Student: The target is the bacterial enamine deaminase RidA: MRASNGWRAPATRCRPTRRTAPPPSSGSSSMDRRTMPQSPDAPERMAGMVPGVRAGGFLFLSAIRGRDPATNRMPDDPYEQACQALRNLEAVLAASGATRRHVVKVTLYLHDLEARQAFHRAWMEFFPEDPPARLAVGVADANAAPGGNAHYVLDVIALAP

The starting minibinder is: GVEYLLPFLIQLQAPPAFQIIFNNFLDEYGNDPEIRKQIIKDFKEVAEELAELSKDDPELLKKFEAVIKKIEEAGQ

Co-folded model of the target and the binder:
Amino acid sequence: MRASNGWRAPATRCRPTRRTAPPPSSGSSSMDRRTMPQSPDAPERMAGMVPGVRAGGFLFLSAIRGRDPATNRMPDDPYEQACQALRNLEAVLAASGATRRHVVKVTLYLHDLEARQAFHRAWMEFFPEDPPARLAVGVADANAAPGGNAHYVLDVIALAP
Amino acid sequence: GVEYLLPFLIQLQAPPAFQIIFNNFLDEYGNDPEIRKQIIKDFKEVAEELAELSKDDPELLKKFEAVIKKIEEAGQ
């Protein structure tokens, strides 16, 4: 197999930004201040739902979607929304002390074929080497409510650092 | 053991991750008005606690204050 420069990890909107990268390597004192454990009553405080669970050396994350946290907008374009969903995943992983390299499984829920192809483009850019296991599942609607523009929901399992 | 991740997830990378988690809860469950009201109340309370814990870091405090404002706007 020959490699060409044209197919090597192209410059992409899905690459991590410095703002979403893990804390600087001087973070041991920051980690001590930032690692308060969740109280046992946290599910009650969150309407009975949790954003994730750490168990058995793994992180089990609740749904990840492509809404931009800076603007609260969900990109209409499936590729842009996929890139935003993967950036959101990276931010949640970083808040857990993890990176994209800790991801071991992604289940992708979607409802249209165009969105699947666009997601694969973003996926290849986000995971250029050693990708996690992946499954795509067709659903009737990726939106939880009528009138939304969601193309994707990600269900992610990662190693806990 | 089983550990719930909300404060841990938020505190390491603070306000963008918290905003993402809040948006995900609204996107998943916020179509029910009673559940929406509860999500907004609960996330605002947690965000206010995190802002208080961040009071000695002005940049971080400013970012959590922006998150609180966005949560309040979602409840309007």
């Amino acid at each position: 197999m020959r490699a060409s420069n044209g197919w090597r990890a192209p410059a992409t909107r899905c690459r991590p930004t410095r703002r979403t990268a893990p804390p600087p390597s001087s973070g041991s004192s920051s980690m001590d201040r930032r690692t308060m454990p969740q109280s046992p009553d946290a599910p009650e405080r969150m309407a009975g739902m949790v954003p994730g669970v750490r168990a058995g050396g793994f992180l089990f994350l609740s749904a990840i979607r492509g809404r931009d946290p800076a603007t609260n907008r969900m990109p209409d374009d499936p590729y842009e929304q996929a890139c935003q969903a993967l950036r959101n995943l990276e931010a949640v992983l970083a808040a857990s002390g993890a990176t994209r390299r800790h991801v071991v499984k992604v289940t992708l829920y979607l409802h249209d074929l165009e969105a699947r192809q666009a997601f694969h483009r973003a996926w290849m850019e986000f995971f250029p080497e050693d990708p996690p296991a992946r499954l795509a599942v067709g659903v009737a609607d990726a939106n939880a409510a009528p009138g939304g523009n969601a193309h994707y929901v990600l269900d992610v399992i990662a190693l806990a650092p | 053991g089983v550990e719930y991740l909300l404060p841990f997830l938020i505190q390491l990378q603070a306000p963008p991750a918290f905003q993402i988690i809040f948006n995900n809860f609204l996107d998943e469950y916020g179509n029910d008005p009673e559940i929406r009201k509860q999500i907004i109340k609960d996330f605002k309370e947690v965000a206010e606690e995190l802002a208080e814990l961040s009071k000695d870091d002005p940049e971080l405090l400013k970012k959590f204050e922006a998150v609180i404002k966005k949560i309040e706007e979602a409840g309007q």

Where do they meet?

Tutor: The binder's opening stretch pairs backbones with the target's G52–R54 strand. Its helices cover the target's hydrophobic M46–P51 loop, the loop bearing R65, R67 and P69, and the N88–S96 helix. All structures and binding outcomes here are computed, not measured. The starting design is our first reference.

Student: Take L6->Q/Q13->N. L6 packs on target M46 and P51; Q13 has no steady contact. Stronger or weaker?

Tutor: Weaker, by prediction. The pose shifts, and Q6 makes a backbone hydrogen bond with target R54 while binder E3 loses its own. Removing leucine from a hydrophobic patch probably contributes.

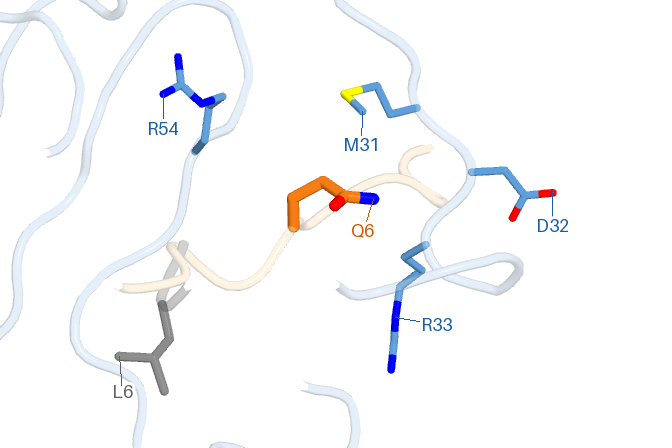
L6->Q near target R54, with the old binder overlaid on the new pose (old side chain gray, new orange, target blue). Dashes in these pictures mark polar contacts in a single prediction; the text goes by what most predictions agree on, which may be fewer bonds.

Student: Q19 touches target P69, and D42 touches target R45 and M46. How does Q19->G/D42->Q change affinity?

Tutor: It probably lowers it. G19 loses its contact and Q42 only grazes target M46. Glycine may also loosen the helix.

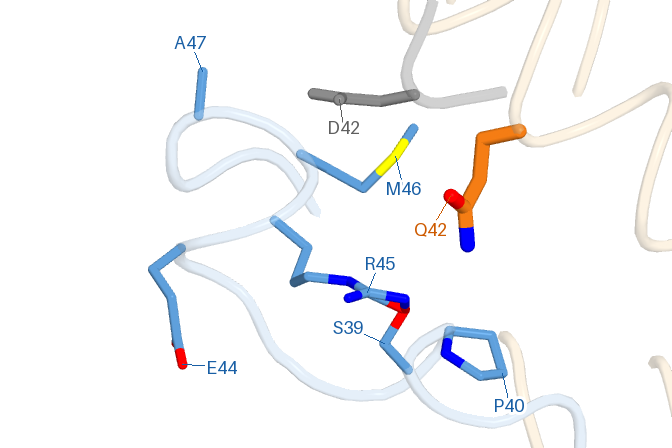
D42->Q near target R45, M46 and A47.

Student: I21 contacts target P51; E28 contacts target A63 and salt-bridges target R65. I claim I21->M/E28->Q binds like the reference. True?

Tutor: True, in the prediction, although the pose shifts. Binder M21 reaches target P51 and V92, and Q28 hydrogen-bonds to target R65, suggesting the charge is dispensable.

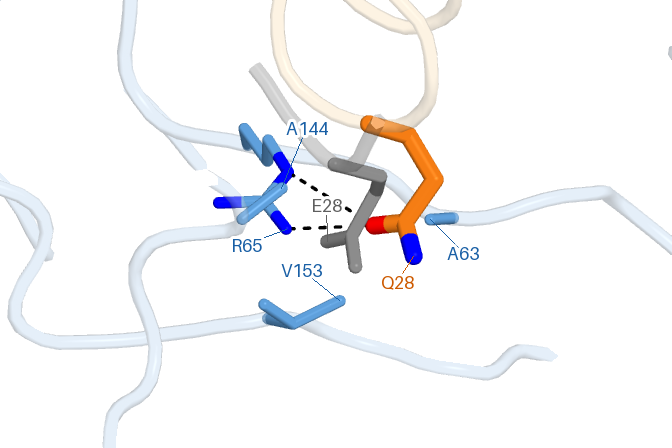
E28->Q near target A63 and R65.

Student: With E28->D/V46->I, where binder V46 rests on target M46, does binding go down?

Tutor: No, it is predicted to stay level. The shorter D28 keeps the salt bridge, which may be enough, though I46 only brushes target M46.

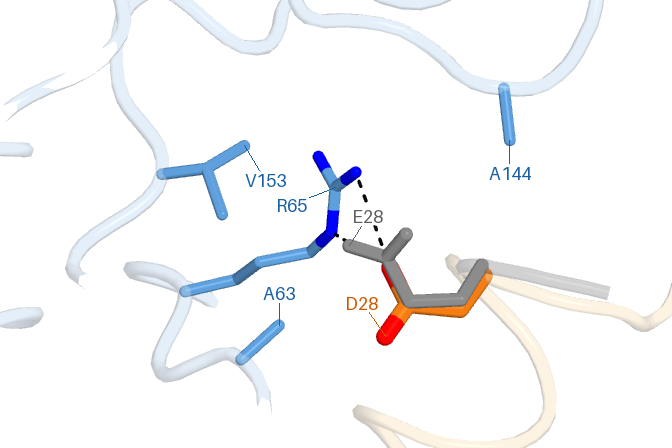
E28->D near target A63 and R65.

Student: Suppose we introduce Q13->E/I20->M. I20 packs against target P69, N88 and V92. What happens?

Tutor: Binding would probably weaken sharply, and no reliable pose emerges. Branched isoleucine may fit that niche better than long, flexible methionine, but the new charge at 13 could also matter.

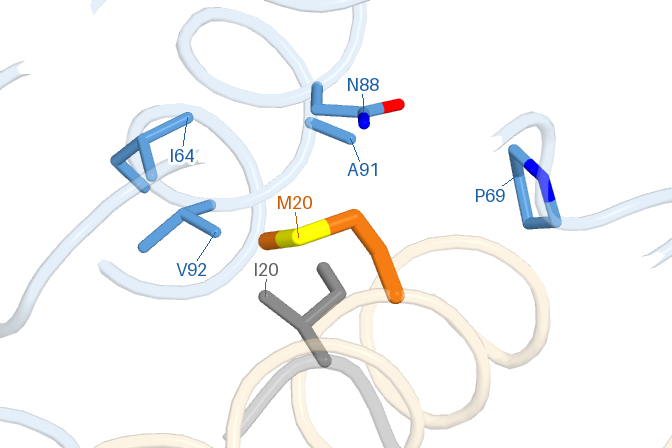
I20->M near target P69, N88 and V92.

Student: F25 lies on target M49, V50 and P51; K70 hydrogen-bonds to the backbone of target P69 and A70. Is F25->W/K70->R a gain-of-binding variant?

Tutor: No, a predicted loss. W25 adds target M46 and R70 keeps the backbone bonds, while binder E28 leaves target A63. These contacts don't clearly explain it.

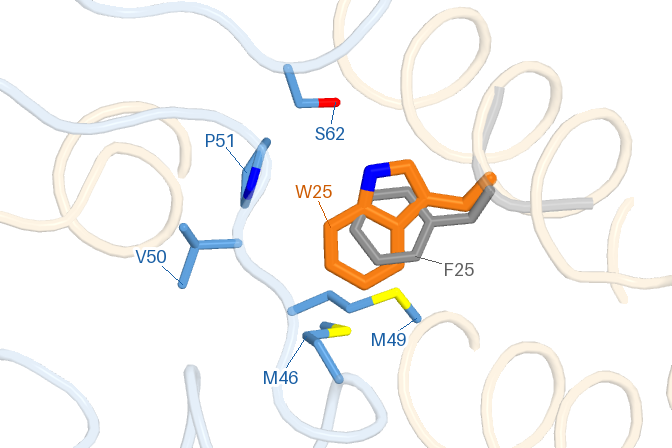
F25->W near target M46, M49, V50 and P51.

Student: V2 skims target V53–A55, L6 sits on target M46 and P51, and E28 pairs with target R65. Is V2->Y/L6->Y/E28->R stronger or weaker?

Tutor: Far weaker in the model, with no trustworthy pose. The new arginine may repel target R65, and the tyrosines may crowd the interface.

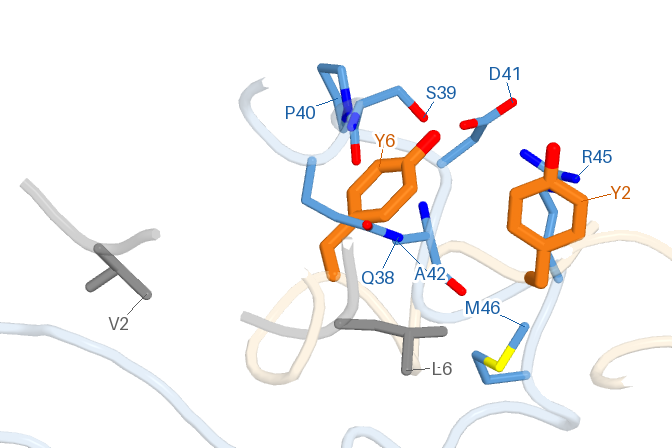
L6->Y and V2->Y near target A42, R45 and M46, with the variant overlaid on the reference pose.

Student: G1 grazes target R54 and A55, L9 meets target A95, and F25 covers target M49–P51. How does G1->N/L9->P/F25->M affect affinity?

Tutor: It probably lowers it. N1 remains peripheral, P9 leaves target A95, and M25 retains only target M49. Proline likely disturbs the helix, and methionine lacks the ring's broad face.

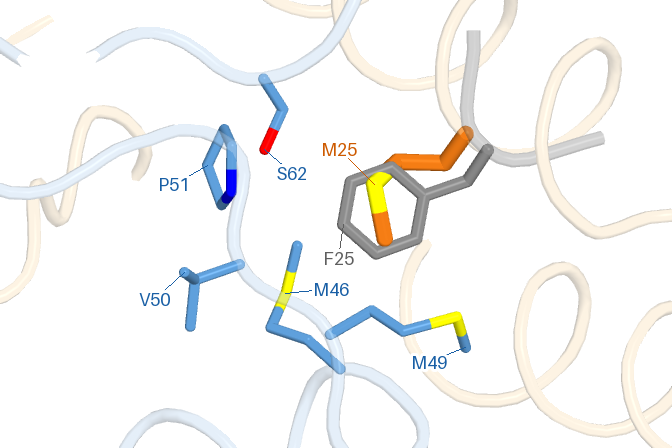
F25->M near target M49, V50 and P51.

Student: F8 touches target S96, A17 brushes target A91, V92 and A95, and E28 pairs with target R65. Is it true that F8->V/A17->N/E28->R matches the reference?

Tutor: False; predicted binding is much worse, and the pose is uncertain. Charge repulsion is again plausible, but so is a poor fit of polar N17 against hydrophobic residues.

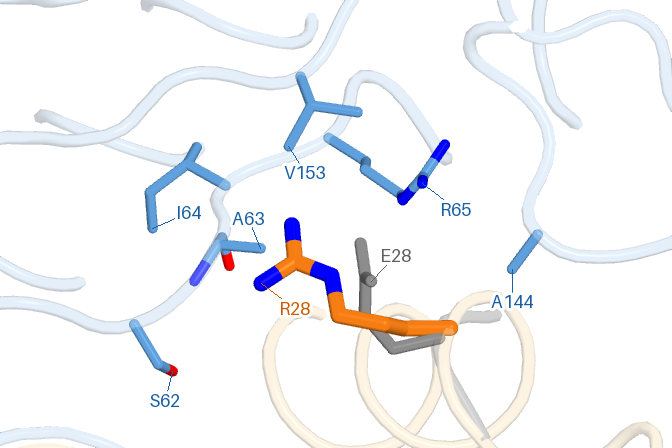
E28->R near target A63 and R65, with the variant overlaid on the reference pose.

Student: I10 has no steady partner, and binder Q38 hardly reaches target A47. After I10->L/Q38->E, does binding drop?

Tutor: No, it is predicted to rise, making this the reference. L10 packs on target P43 and E38 on target A47, while binder L6 also gains target P43. Fuller coverage of this loop may outweigh contacts lost at target A95 and S96.

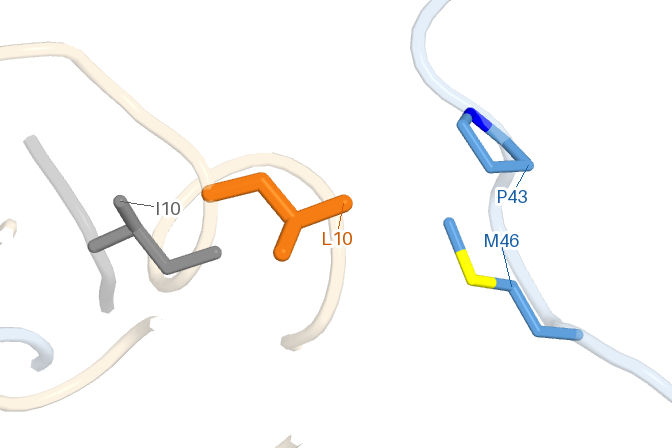
I10->L near target P43 and M46.

Student: L12 now touches target M36, and K70 retains its backbone bonds. What would L12->M/K70->N do?

Tutor: Binding would probably weaken. M12 meets target G27, M31 and A95, but N70 loses the hydrogen bonds, probably because asparagine is too short.

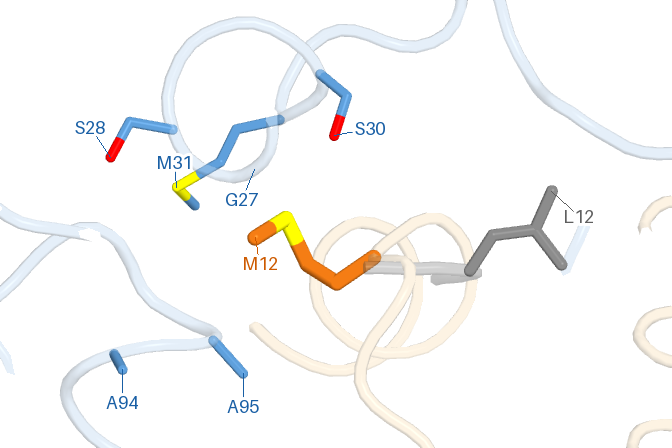
L12->M near target G27, M31 and A95, with the old binder overlaid on the new pose.

Student: E3 and L5 pair backbones with target R54 and G52, and L5 packs on target V53 and L59. Does E3->D/L5->W gain binding?

Tutor: No, it is expected to lose binding. The pose shifts, both backbone bonds disappear, and W5 finds no steady partner. Tryptophan may be too bulky to preserve the pairing.

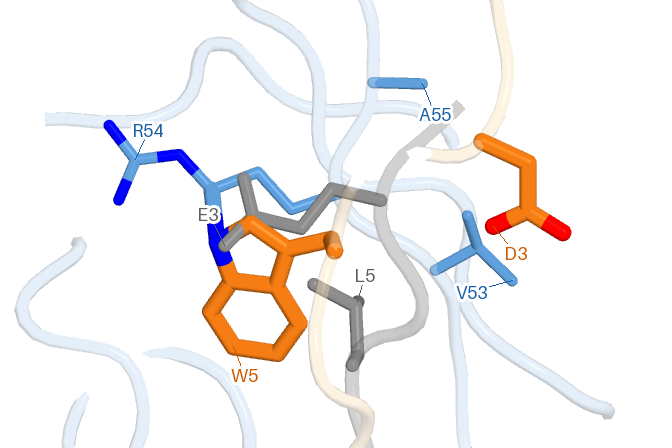
L5->W and E3->D near target V53 and R54, with the old binder overlaid on the new pose.

Student: A17 skims target A91 and A95; N23 contacts target R67 and hydrogen-bonds to target N72. Stronger or weaker for A17->E/N23->K?

Tutor: Predicted to be much weaker, without a dependable pose. Glutamate would bring charge against a hydrophobic surface, and lysine would approach an arginine; either could be responsible.

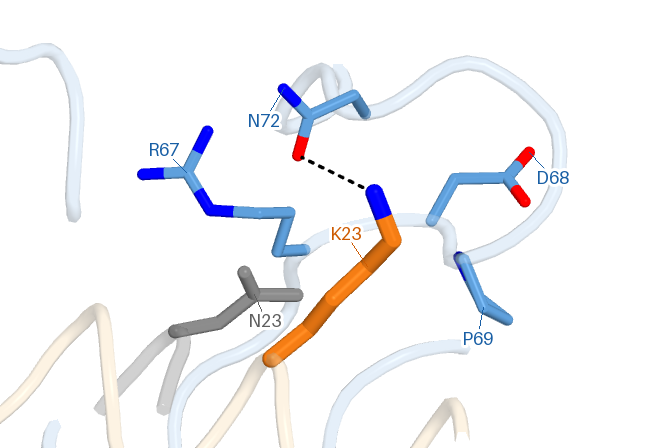
N23->K near target R67 and N72.

Student: L12 touches target M36, P16 has no steady contact, and N31 touches target A145. How does L12->S/P16->T/N31->E change affinity?

Tutor: It probably raises it, and this becomes the reference. S12 meets target A95, T16 gains target P69, and E31 keeps target A145. Both helices may seat better, as binder F8 and L9 also gain target S96, but no single change can be credited.

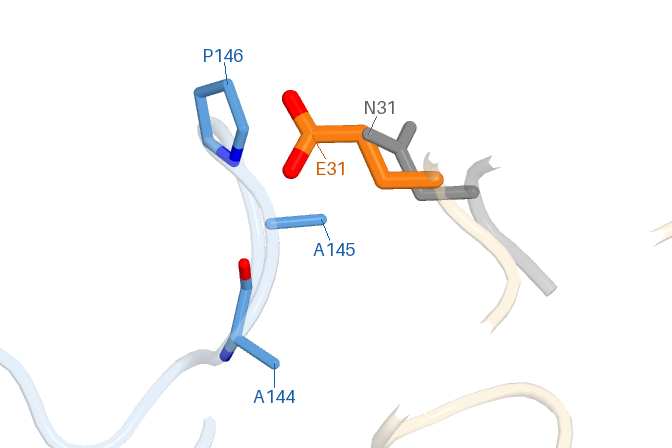
N31->E near target A144, A145 and P146.

Student: E28 pairs with target R65, Y29 rests on target M49, and D42 touches target M46 and hydrogen-bonds to target A47's backbone. My claim: E28->Y/Y29->F/D42->V binds equally well.

Tutor: False; it is modelled as far worse. The pose shifts, Y28 and F29 both lie on target M49, and V42 contacts target R45 and M46. Losing two polar anchors probably costs more than this packing returns.

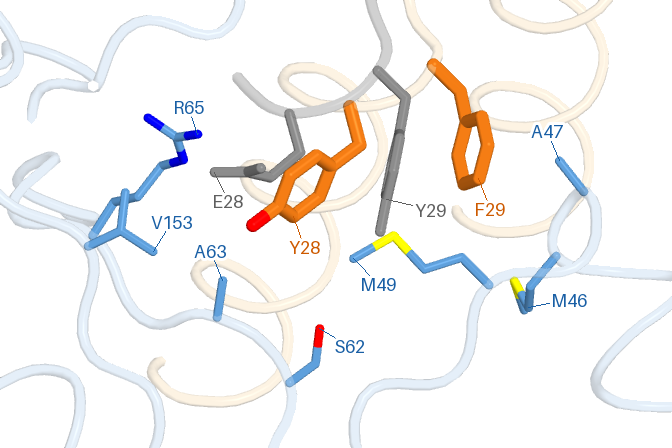
E28->Y and Y29->F near target M49, A63 and R65.

Student: F8 contacts target S96, and E28 still contacts target A63 and R65. Does F8->I/E28->S reduce binding?

Tutor: No, predicted binding goes up, so this is the new reference. I8 barely meets the target, but S28 hydrogen-bonds to target R65, and binder N24 gains a bond to that arginine's backbone. Smaller side chains may allow closer seating, though their effects can't be separated.

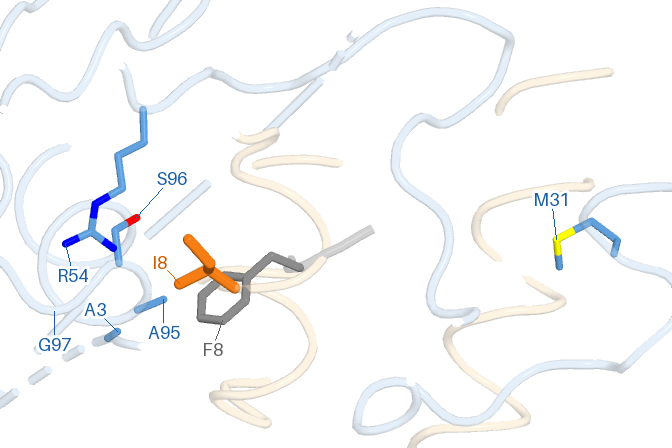
F8->I near target R54, A95 and S96.

Student: Y4 packs on target E44, V50 and V53, Q11 grazes target Q38, and D27 touches target R65 and salt-bridges target R67. Suppose we make Y4->L/Q11->L/D27->W?

Tutor: Binding would probably fall steeply. The pose shifts: L4 moves toward target A42 and P43, L11 remains marginal, and W27 packs on target R65, N143 and A144. Losing the salt bridge and tyrosine's packing may both contribute.

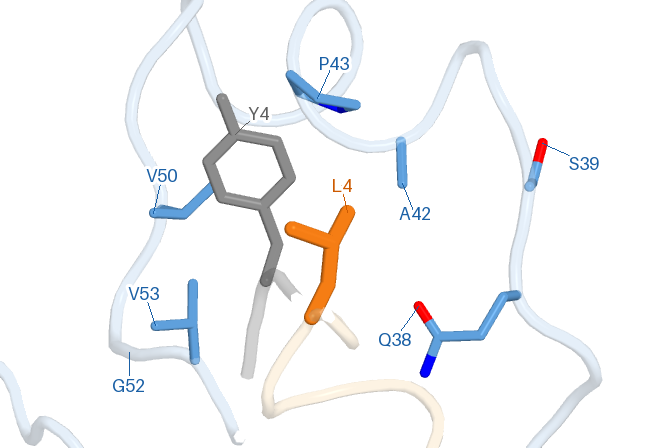
Y4->L near target A42, P43, V50 and V53.

Student: Which design is best overall?

Tutor: The one carrying F8->I/I10->L/L12->S/P16->T/E28->S/N31->E/Q38->E, with a confident modelled interface and far better predicted binding than the start: GVEYLLPILLQSQAPTAFQIIFNNFLDSYGEDPEIRKEIIKDFKEVAEELAELSKDDPELLKKFEAVIKKIEEAGQ

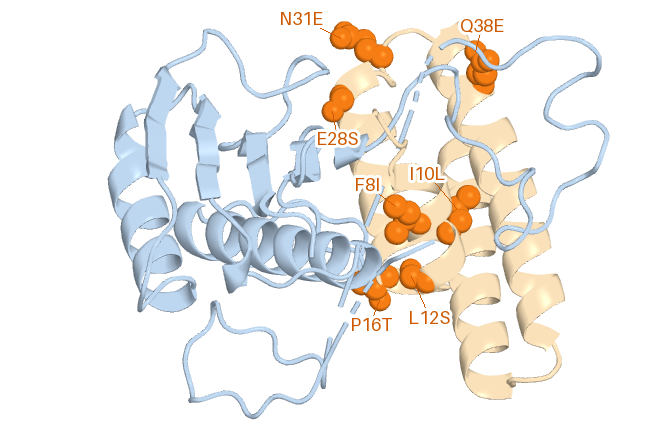
The final complex, target pale blue and binder pale orange, with changed side chains as orange spheres.

Student: What does this target want from a binder?

Tutor: The predictions favor backbone pairing from binder E3 and L5 to target R54 and G52, with Y4 packed alongside. They favor hydrophobic L6, L10 and F25 over the target's P43–P51 loop, and branched I20 between target P69 and V92.

Around target R65, R67 and N72, they favor polar or acidic partners: binder N23, N24, D27 and S28. Position 28 needs no charge, since glutamine and serine appear in level or improved variants. Binder D42 and the long K70 supply hydrogen bonds to the target's backbone.

They argue against positive charge facing those arginines, bulky aromatics at binder positions 5, 27 and 28, larger polar residues at 17, and new proline or glycine within the helices. Every variant combines changes, so each preference remains an inference.